The target is a molluscan protein-disulfide reductase.

Target sequence: MALEKLSGKVVKKGKDVDLSEFDVVGLYFSAHWCPPCRGFTPELAKFYETPGERAPGTKFEIVFISSDRDQGSFDEYYGEMPWAALKFDERDTKTELAGMFQVRGIPTLVILDGKTGETLDAQARNTVMEMIDAKDFNKDKWGK

Starting antibody Fv, numbered sequentially along each chain: VH: EVQLVESGGGLIQPGGSLRLSCAASNFTFSLYKMSWVRQAPGKGLEWVSVITWDDKAYYADSVKGRFTISRDNSKNTLYLQMNSLRAEDTAVYYCARLLTSFLVYWGQGTLVTVSS VL: DIQMTQSPSSVSASVGDRVTITCRASQGIGDLLAWYQQKPGKAPKLLIMAANFLDSGVPSRFSGSGSGTDFTLTISSLQPEDFATYYCQQSYSGPKLTFGPGTKVDIK

Folding the sequences together gives this model.
Amino acid sequence: MALEKLSGKVVKKGKDVDLSEFDVVGLYFSAHWCPPCRGFTPELAKFYETPGERAPGTKFEIVFISSDRDQGSFDEYYGEMPWAALKFDERDTKTELAGMFQVRGIPTLVILDGKTGETLDAQARNTVMEMIDAKDFNKDKWGK
Amino acid sequence: EVQLVESGGGLIQPGGSLRLSCAASNFTFSLYKMSWVRQAPGKGLEWVSVITWDDKAYYADSVKGRFTISRDNSKNTLYLQMNSLRAEDTAVYYCARLLTSFLVYWGQGTLVTVSS
Amino acid sequence: DIQMTQSPSSVSASVGDRVTITCRASQGIGDLLAWYQQKPGKAPKLLIMAANFLDSGVPSRFSGSGSGTDFTLTISSLQPEDFATYYCQQSYSGPKLTFGPGTKVDIK
Repeated sequence: MALEKLSGKVVKKGKDVDLSEFDVVGLYFSAHWCPPCRGFTPELAKFYETPGERAPGTKFEIVFISSDRDQGSFDEYYGEMPWAALKFDERDTKTELAGMFQVRGIPTLVILDGKTGETLDAQARNTVMEMIDAKDFNKDKWGK
Repeated sequence: EVQLVESGGGLIQPGGSLRLSCAASNFTFSLYKMSWVRQAPGKGLEWVSVITWDDKAYYADSVKGRFTISRDNSKNTLYLQMNSLRAEDTAVYYCARLLTSFLVYWGQGTLVTVSS
Repeated sequence: DIQMTQSPSSVSASVGDRVTITCRASQGIGDLLAWYQQKPGKAPKLLIMAANFLDSGVPSRFSGSGSGTDFTLTISSLQPEDFATYYCQQSYSGPKLTFGPGTKVDIK
């Protein structure tokens, strides 16, 4: 299960993160060398930071899963993100997650149920952009 | 909404010093790169400096050695210490928040005038 | 350092006109280019990132294109609120950033 593979491997600016605390967890496959990723990341940050009016109490976290080529590139890109990340040296975990969700290109956003690990949306980039356009920031969108 | 409010501008003589502040609110300040951008009267935008979340600082050549960018995450405040000021440093100074190297949010600016 | 140029330096146009502004980089920057709008007495506002990706809330009459060294901002049908100065900015050499000199769009 994806959340089990991430256990003990997720940090947020140097602090360990327990993903079981969250109702909705996003896995964000991205890289600094990828221009569409650099265009999407600010929009995802807007979605992440804006509380939803209907469901303001929904606990939502995003985990950056980097396809950057080295620790330095990872540090540069992640340093601009407000959410959590898989530790860069966990390259096997990154490969397993990419295979599990059939990630064929980046940026890719996968939305999981934070309690069960169920995939709620495997192509959530489009969903997030549509929600932002509609001024809808409710984190319970995916049936939570 | 993200808010950035600059202060500390004013009139100063050449060779003088001035410290600008940028108060940040409505976002987690400590997670983001922050930048200063300036604009001389009637002129274009000029990047001045950037500081990362972990206090790495970078400067335009025109200000390197004279200006120091810093941040205080406990006060949600960005600073620009400007020393050895010259007439060509006269400008409106903007505070901006970077996301992936784009300047997504800007303050309203504070005017620095360097004149005899 | 990467030098950025813009042309024209100014343009006079009427409401409803199509306006095209170009930006050139002194070396290839991929598509790592942003466009900003600035009205007199106001701070700049981000319009476009990564050459062609509109920031949310930006009207669809704005579009960007280009890659490498040559980039274009197009306003398909100029509105009264679009009279402003437009700047391009490269982020290829980040953390260092470079702006173009600006293009002023004035009412005819």

All structures and binding effects here are computed, and none has been tested experimentally.

## Heavy-chain L99I+S101E

Heavy-chain Leu99 rests against target Pro42 and Glu80, while Ser101 in the same loop, CDR-H3, hydrogen-bonds to target Arg38 and Glu80. According to the prediction, the L99I+S101E mutant binds worse than the starting design, which remains the baseline. It has no reliable pose, so contacts cannot explain the loss, though a new carboxylate near target Glu80 could be repelled.

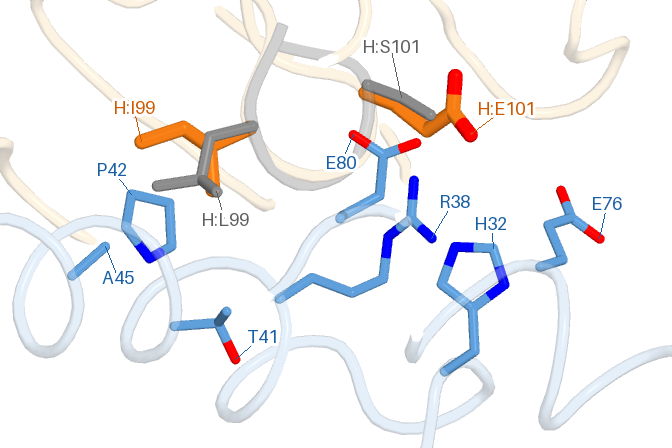
Heavy-chain L99I+S101E near target Arg38, Pro42 and Glu80, with old side chains gray, new ones orange and target residues blue. Dashes in these pictures mark polar contacts in a single prediction; the text follows the consensus of the predictions, so the two can differ.

## Light-chain G30D+G94R

Light-chain Gly30 in CDR-L1 makes no consistent contact, and Gly94 in CDR-L3 only grazes target Glu76. Once G30D+G94R is introduced, the predicted interaction strengthens greatly, and this becomes the baseline. The new Arg94 forms a salt bridge with target Glu76, and light-chain Asp31 gains one with target Arg38. Charge pairing probably explains the gain, although Asp30, still without a partner, may help indirectly.

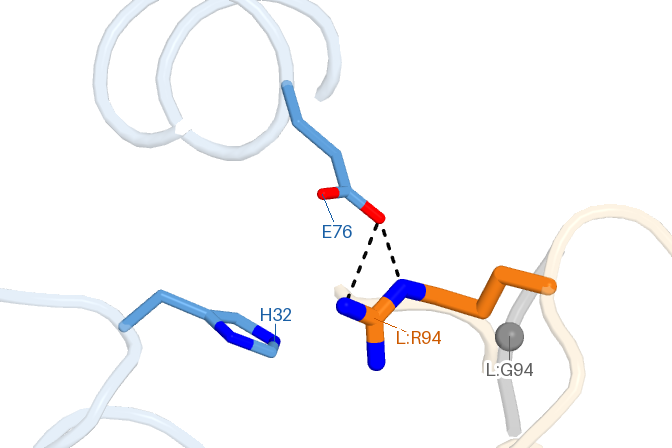
Light-chain G94R beside target His32 and Glu76.

## Heavy-chain S101M with light-chain D31N+S56N

Heavy-chain Ser101 hydrogen-bonds to target Glu80. Light-chain Asp31 touches target Pro35 and pairs with Arg38, while light-chain Ser56 hydrogen-bonds to target Glu43 and Lys46. Swapped into the baseline, these mutations severely impair predicted binding and are dropped. No dependable pose emerges. Neutralizing Asp31 would remove a salt bridge, but the three effects cannot be separated.

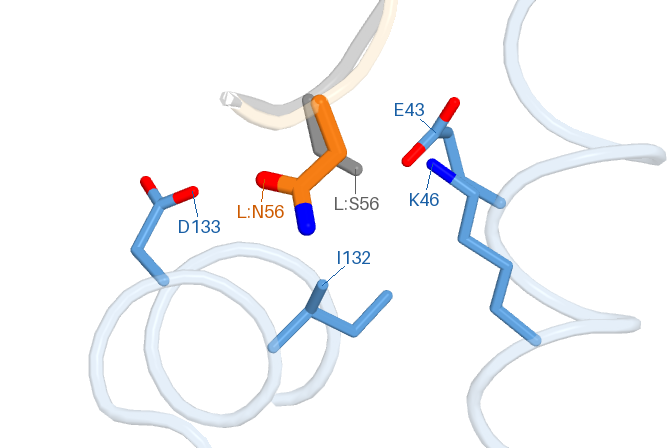
Light-chain S56N, overlaid on the baseline pose, near target Glu43 and Lys46.

## Heavy-chain L99I

This mutation alters heavy-chain Leu99, which now lies against target Pro42 and Ala45. The modeled grip stays about as it was, and the baseline stands. Ile99 touches target Thr41 and Pro42, apparently trading one aliphatic fit for another. That casts suspicion on S101E in the first mutant, although the background differs.

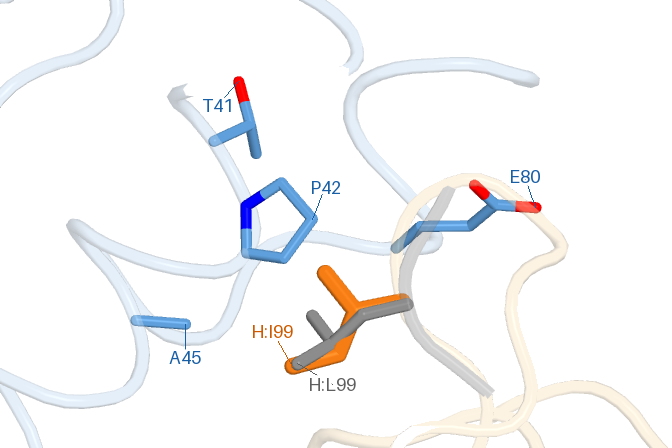
Heavy-chain L99I beside target Thr41, Pro42 and Ala45.

## Heavy-chain L99K with light-chain L32Q

Heavy-chain Leu99 contacts target Pro42 and Ala45, and light-chain Leu32 lies against target Arg38. The double mutant is predicted to bind far worse than the baseline and is set aside. Its pose is uncertain, but putting polar groups where two leucines packed plausibly carries a desolvation cost.

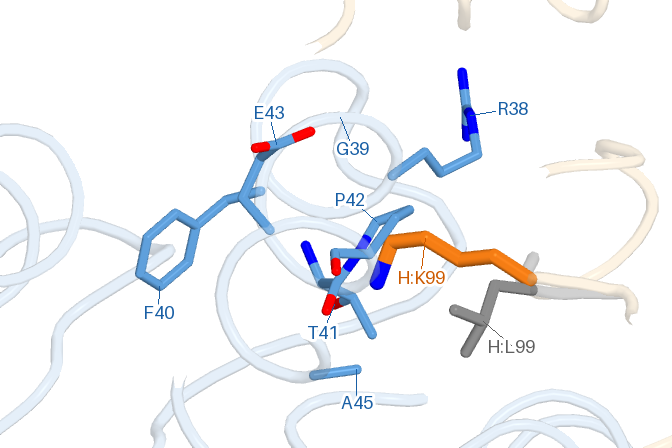
Heavy-chain L99K, overlaid on the baseline pose, near target Thr41, Pro42 and Ala45.

## Light-chain D31E

Light-chain Asp31 sits against target Pro35 and forms a salt bridge with Arg38. With D31E in place, the computed interaction strengthens, and the mutation is carried forward. Glu31 keeps the proline contact but lacks the salt bridge in this model. Meanwhile, light-chain Ala50 reaches target Pro35, and light-chain Ser91 and the backbone of heavy-chain Thr100 gain hydrogen bonds to target Arg38. The benefit may come from neighbors settling around that arginine.

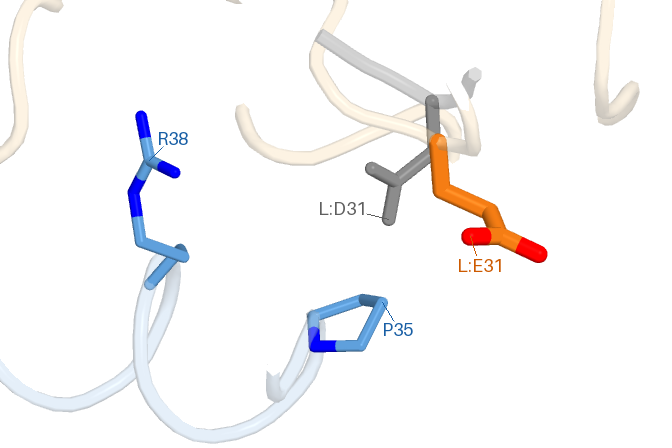
Light-chain D31E beside target Pro35 and Arg38.

## Heavy-chain T100L

Heavy-chain Thr100 nestles among target Arg38, Thr41, Pro42 and Tyr77, its hydroxyl bonding to the Arg38 backbone. Placed in the baseline, T100L sharply impairs predicted binding, so this mutant is not kept. Leu100 retains the packing and adds target Glu80, but the hydrogen bonds to Arg38 disappear, including that from light-chain Ser91. Light-chain Met49 and Ala50 also lose contacts. The loop as it stands seems to accommodate leucine poorly.

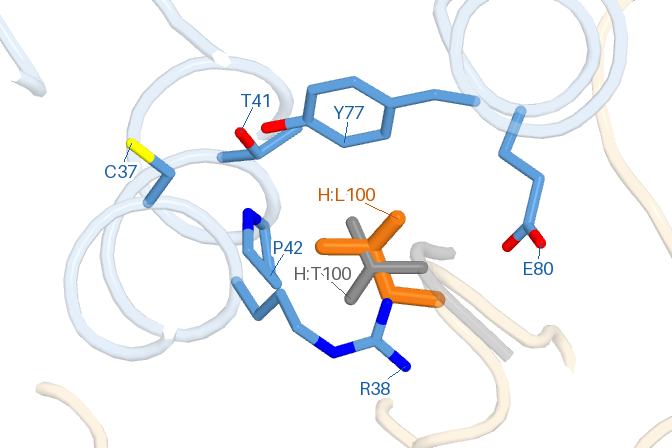
Heavy-chain T100L among target Arg38, Thr41, Pro42, Tyr77 and Glu80.

## Heavy-chain L99I+T100L+S101G

Three consecutive heavy-chain residues change: Leu99, against target Thr41 and Pro42; Thr100, bonded to target Arg38 and Glu80; and Ser101, whose backbone bonds to that same glutamate. The predicted grip tightens greatly, giving a new baseline.

Ile99 touches target Pro42, Leu100 fits against target Arg38, Tyr77 and Glu80, and Gly101 makes little contact. Heavy-chain Phe27 and Thr28 now engage target Glu49, which loses its salt bridge to heavy-chain Arg97. Since L99I alone was neutral earlier and T100L alone harmful, glycine may give the loop the freedom to seat leucine, but no mutant isolates S101G.

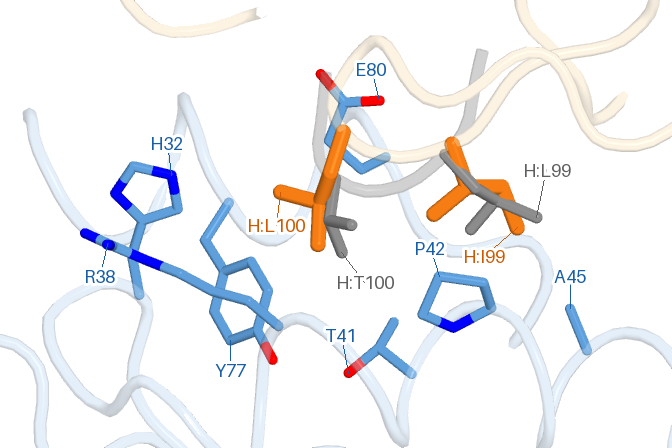
Heavy-chain L99I+T100L near target Arg38, Pro42, Tyr77 and Glu80.

## Heavy-chain I99F+L100V with light-chain E31T

Heavy-chain Ile99 touches target Pro42, and heavy-chain Leu100 touches target Arg38, Tyr77 and Glu80. Light-chain Glu31 now forms a salt bridge with that arginine. By the prediction, this mutant binds far worse, and the baseline holds. Phe99 spreads over more of the target, but Val100 misses target Tyr77, Thr31 loses the salt bridge, and heavy-chain Phe27 and Thr28 release target Glu49. Any of these could contribute.

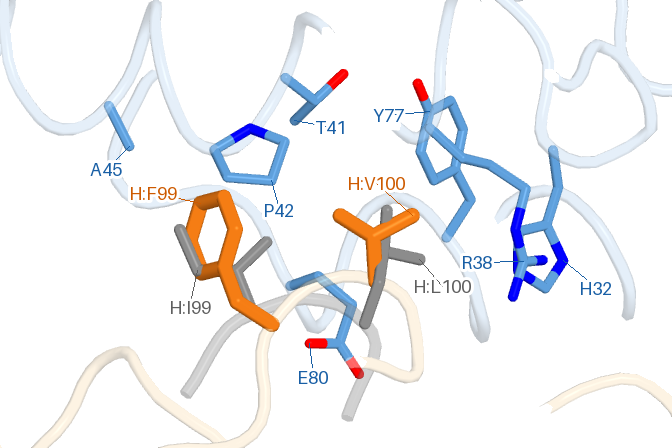
Heavy-chain I99F+L100V near target Arg38, Pro42, Ala45 and Tyr77.

## Heavy-chain L100I with light-chain L32K+F53Q

Heavy-chain Leu100 and light-chain Leu32 both contact target Arg38, while light-chain Phe53 in CDR-L2 covers target Gly39, Phe40, Glu43 and Met129. Once all three are mutated, the modeled interaction weakens greatly, and none is retained. Ile100 still packs broadly, but Gln53 reaches only target Gly39, and Lys32 puts a positive charge beside target Arg38. The light-chain changes look the likelier causes, though neither is tested alone.

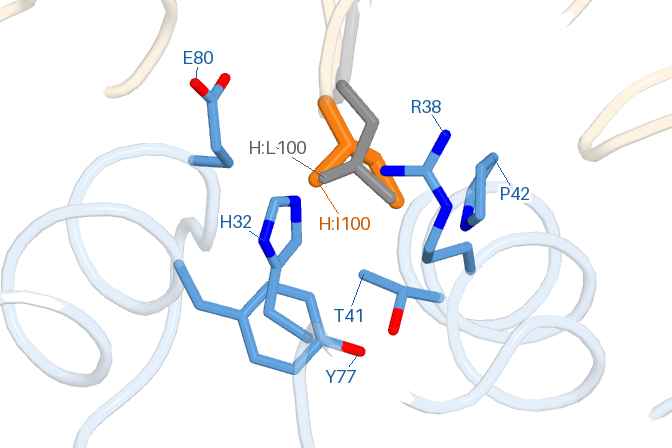
Heavy-chain L100I among target Arg38, Thr41, Pro42, Tyr77 and Glu80.

## Heavy-chain G101M

Heavy-chain Gly101 only brushes target Glu80. Swapping in methionine severely impairs computed binding, so glycine stays. Met101 makes hardly any contact either, and light-chain Glu31 loses its packing against target Arg38. These small shifts do not explain so large a loss; the loop may need glycine's flexibility or small size.

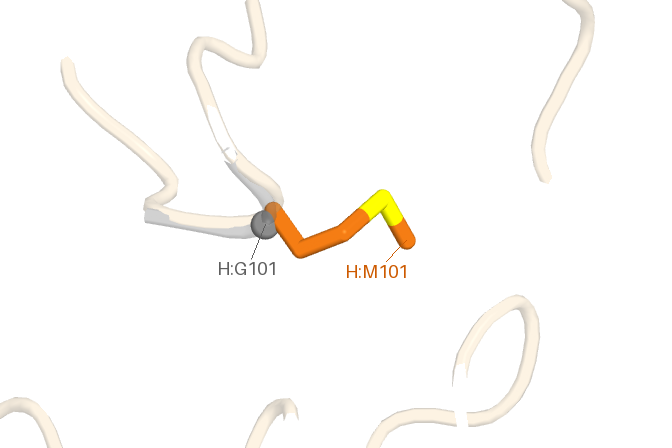
Heavy-chain G101M, with no target residue close enough to be drawn.

## Heavy-chain Y105G

This mutation removes the ring of heavy-chain Tyr105, which lies against target Lys46 at the end of CDR-H3. The predicted grip loosens, and the baseline is unchanged. Gly105 makes no lasting contact, and heavy-chain Leu31 leaves target Lys12. The ring probably offers a useful surface for the aliphatic stem of target Lys46.

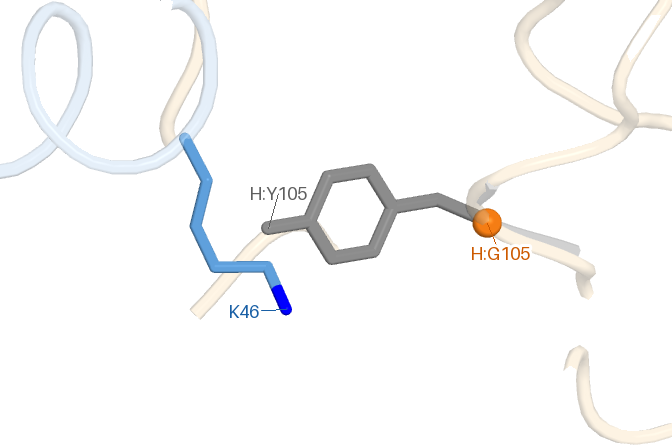
Heavy-chain Y105G beside target Lys46.

## Heavy-chain I99Y

Heavy-chain Ile99 rests on target Pro42. The I99Y mutant is expected to bind far worse than the baseline and is discarded. Tyr99 touches more residues and hydrogen-bonds to the backbone of target Arg38, yet heavy-chain Leu100 loses target Tyr77 and heavy-chain Tyr105 loses target Lys46. The bulky ring appears to win its contacts at its neighbors' expense.

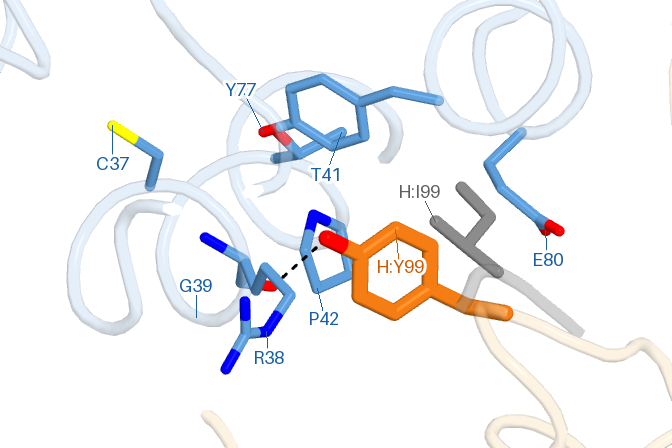
Heavy-chain I99Y near target Arg38, Thr41, Pro42 and Glu80.

## Light-chain F53Y

Light-chain Phe53 lies across target Gly39, Phe40, Glu43 and Met129. With F53Y introduced, the predicted interaction is essentially unaltered, and phenylalanine remains. Tyr53 keeps only target Gly39 and Phe40, which suggests that a ring over this part of the helix is enough.

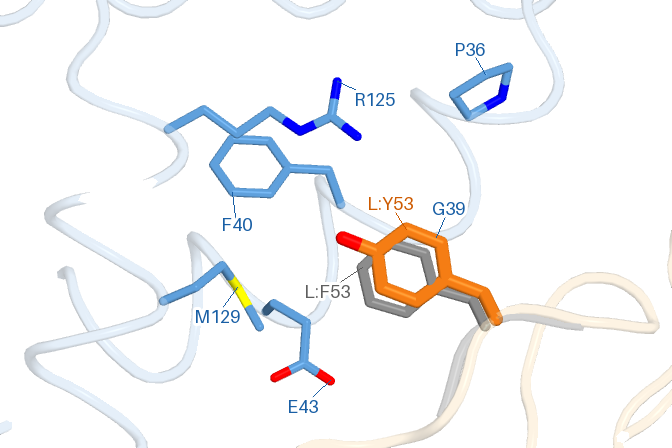
Light-chain F53Y near target Gly39, Phe40, Glu43 and Met129.

## Heavy-chain F102E+Y105Q with light-chain L32D

Heavy-chain Phe102 skims target Arg38 and Pro42, heavy-chain Tyr105 meets target Lys46, and light-chain Leu32 flanks target Arg38. Together, the mutations greatly impair modeled binding and are rejected. Asp32 gains a salt bridge to the arginine, but Glu102 makes little contact, Gln105 loses the lysine, and light-chain Arg94 loses a salt bridge to target Glu80. The new ion pair seemingly cannot repay these losses.

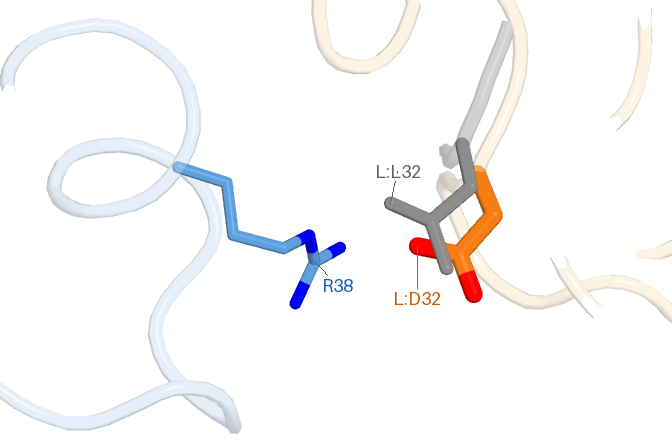
Light-chain L32D beside target Arg38.

## Light-chain D30Y+F53M+D55R

Three light-chain residues change: Asp30, which scarcely reaches target Arg38; Phe53, on the patch around target Gly39; and Asp55, paired with target Lys46 but close to Glu43. The predicted grip is about the same, so the baseline is kept. Tyr30 stays peripheral, and Met53 holds target Gly39 and Met129. Arg55 pairs with target Glu43 but approaches Lys46, so attraction and repulsion may simply trade places.

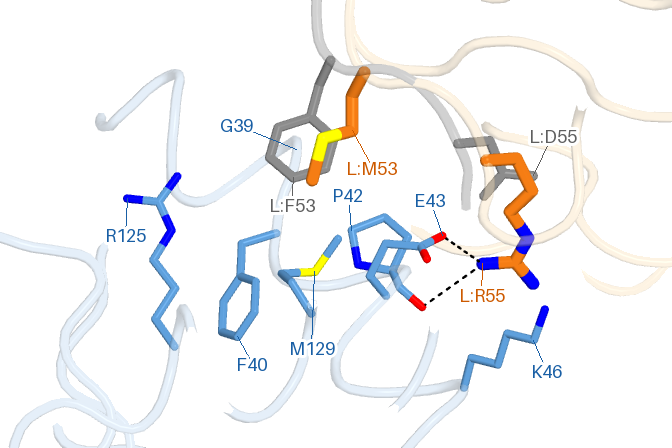
Light-chain F53M+D55R near target Gly39, Glu43, Lys46 and Met129.

## What the predictions favor

The best design carries heavy-chain L99I+T100L+S101G and light-chain G30D+D31E+G94R, and is predicted to bind far better than the start, with a confidently modeled interface.

Final sequence: VH: EVQLVESGGGLIQPGGSLRLSCAASNFTFSLYKMSWVRQAPGKGLEWVSVITWDDKAYYADSVKGRFTISRDNSKNTLYLQMNSLRAEDTAVYYCARLILGFLVYWGQGTLVTVSS VL: DIQMTQSPSSVSASVGDRVTITCRASQGIDELLAWYQQKPGKAPKLLIMAANFLDSGVPSRFSGSGSGTDFTLTISSLQPEDFATYYCQQSYSRPKLTFGPGTKVDIK

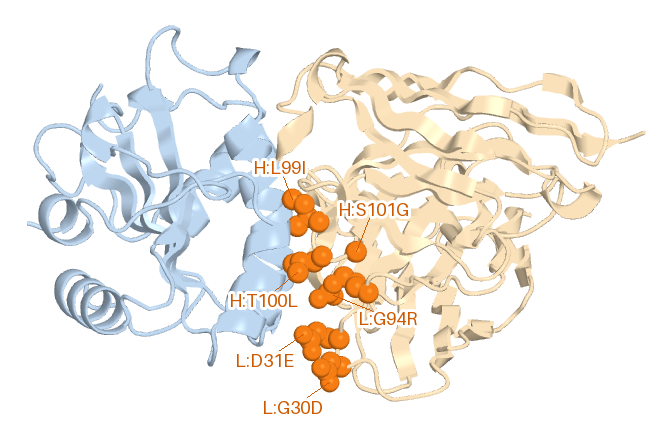
The whole final complex, with the target pale blue, the binder pale orange and side chains that differ from the start as orange spheres.

At the center, the predictions favor aliphatic packing on the target's Arg38 to Pro42 stretch and Tyr77. That means leucine or isoleucine at heavy-chain 99, and leucine at 100 when flanked by Ile99 and Gly101. Target Arg38 is best served by a nonpolar neighbor, light-chain Leu32, together with an acidic one, light-chain Glu31.

Around this core, the favored design meets target Glu76 and Glu80 with positive charge from light-chain Arg94, joined at Glu80 by heavy-chain Lys33. Heavy-chain Thr28 and Tyr32 hydrogen-bond to target Glu49, and light-chain Ser56 to target Glu43 and Lys46. Heavy-chain Tyr105 is worth keeping against that lysine, and light-chain 53 suits an aromatic ring or perhaps methionine.

The predictions argue against tyrosine at heavy-chain 99 and methionine at 101. Combined mutants also cast doubt on phenylalanine or lysine at 99, glutamate at 101, and polar replacements for light-chain Leu32. Extra contacts at one residue are a poor guide, and heavy-chain 99 to 101 is best judged as a unit.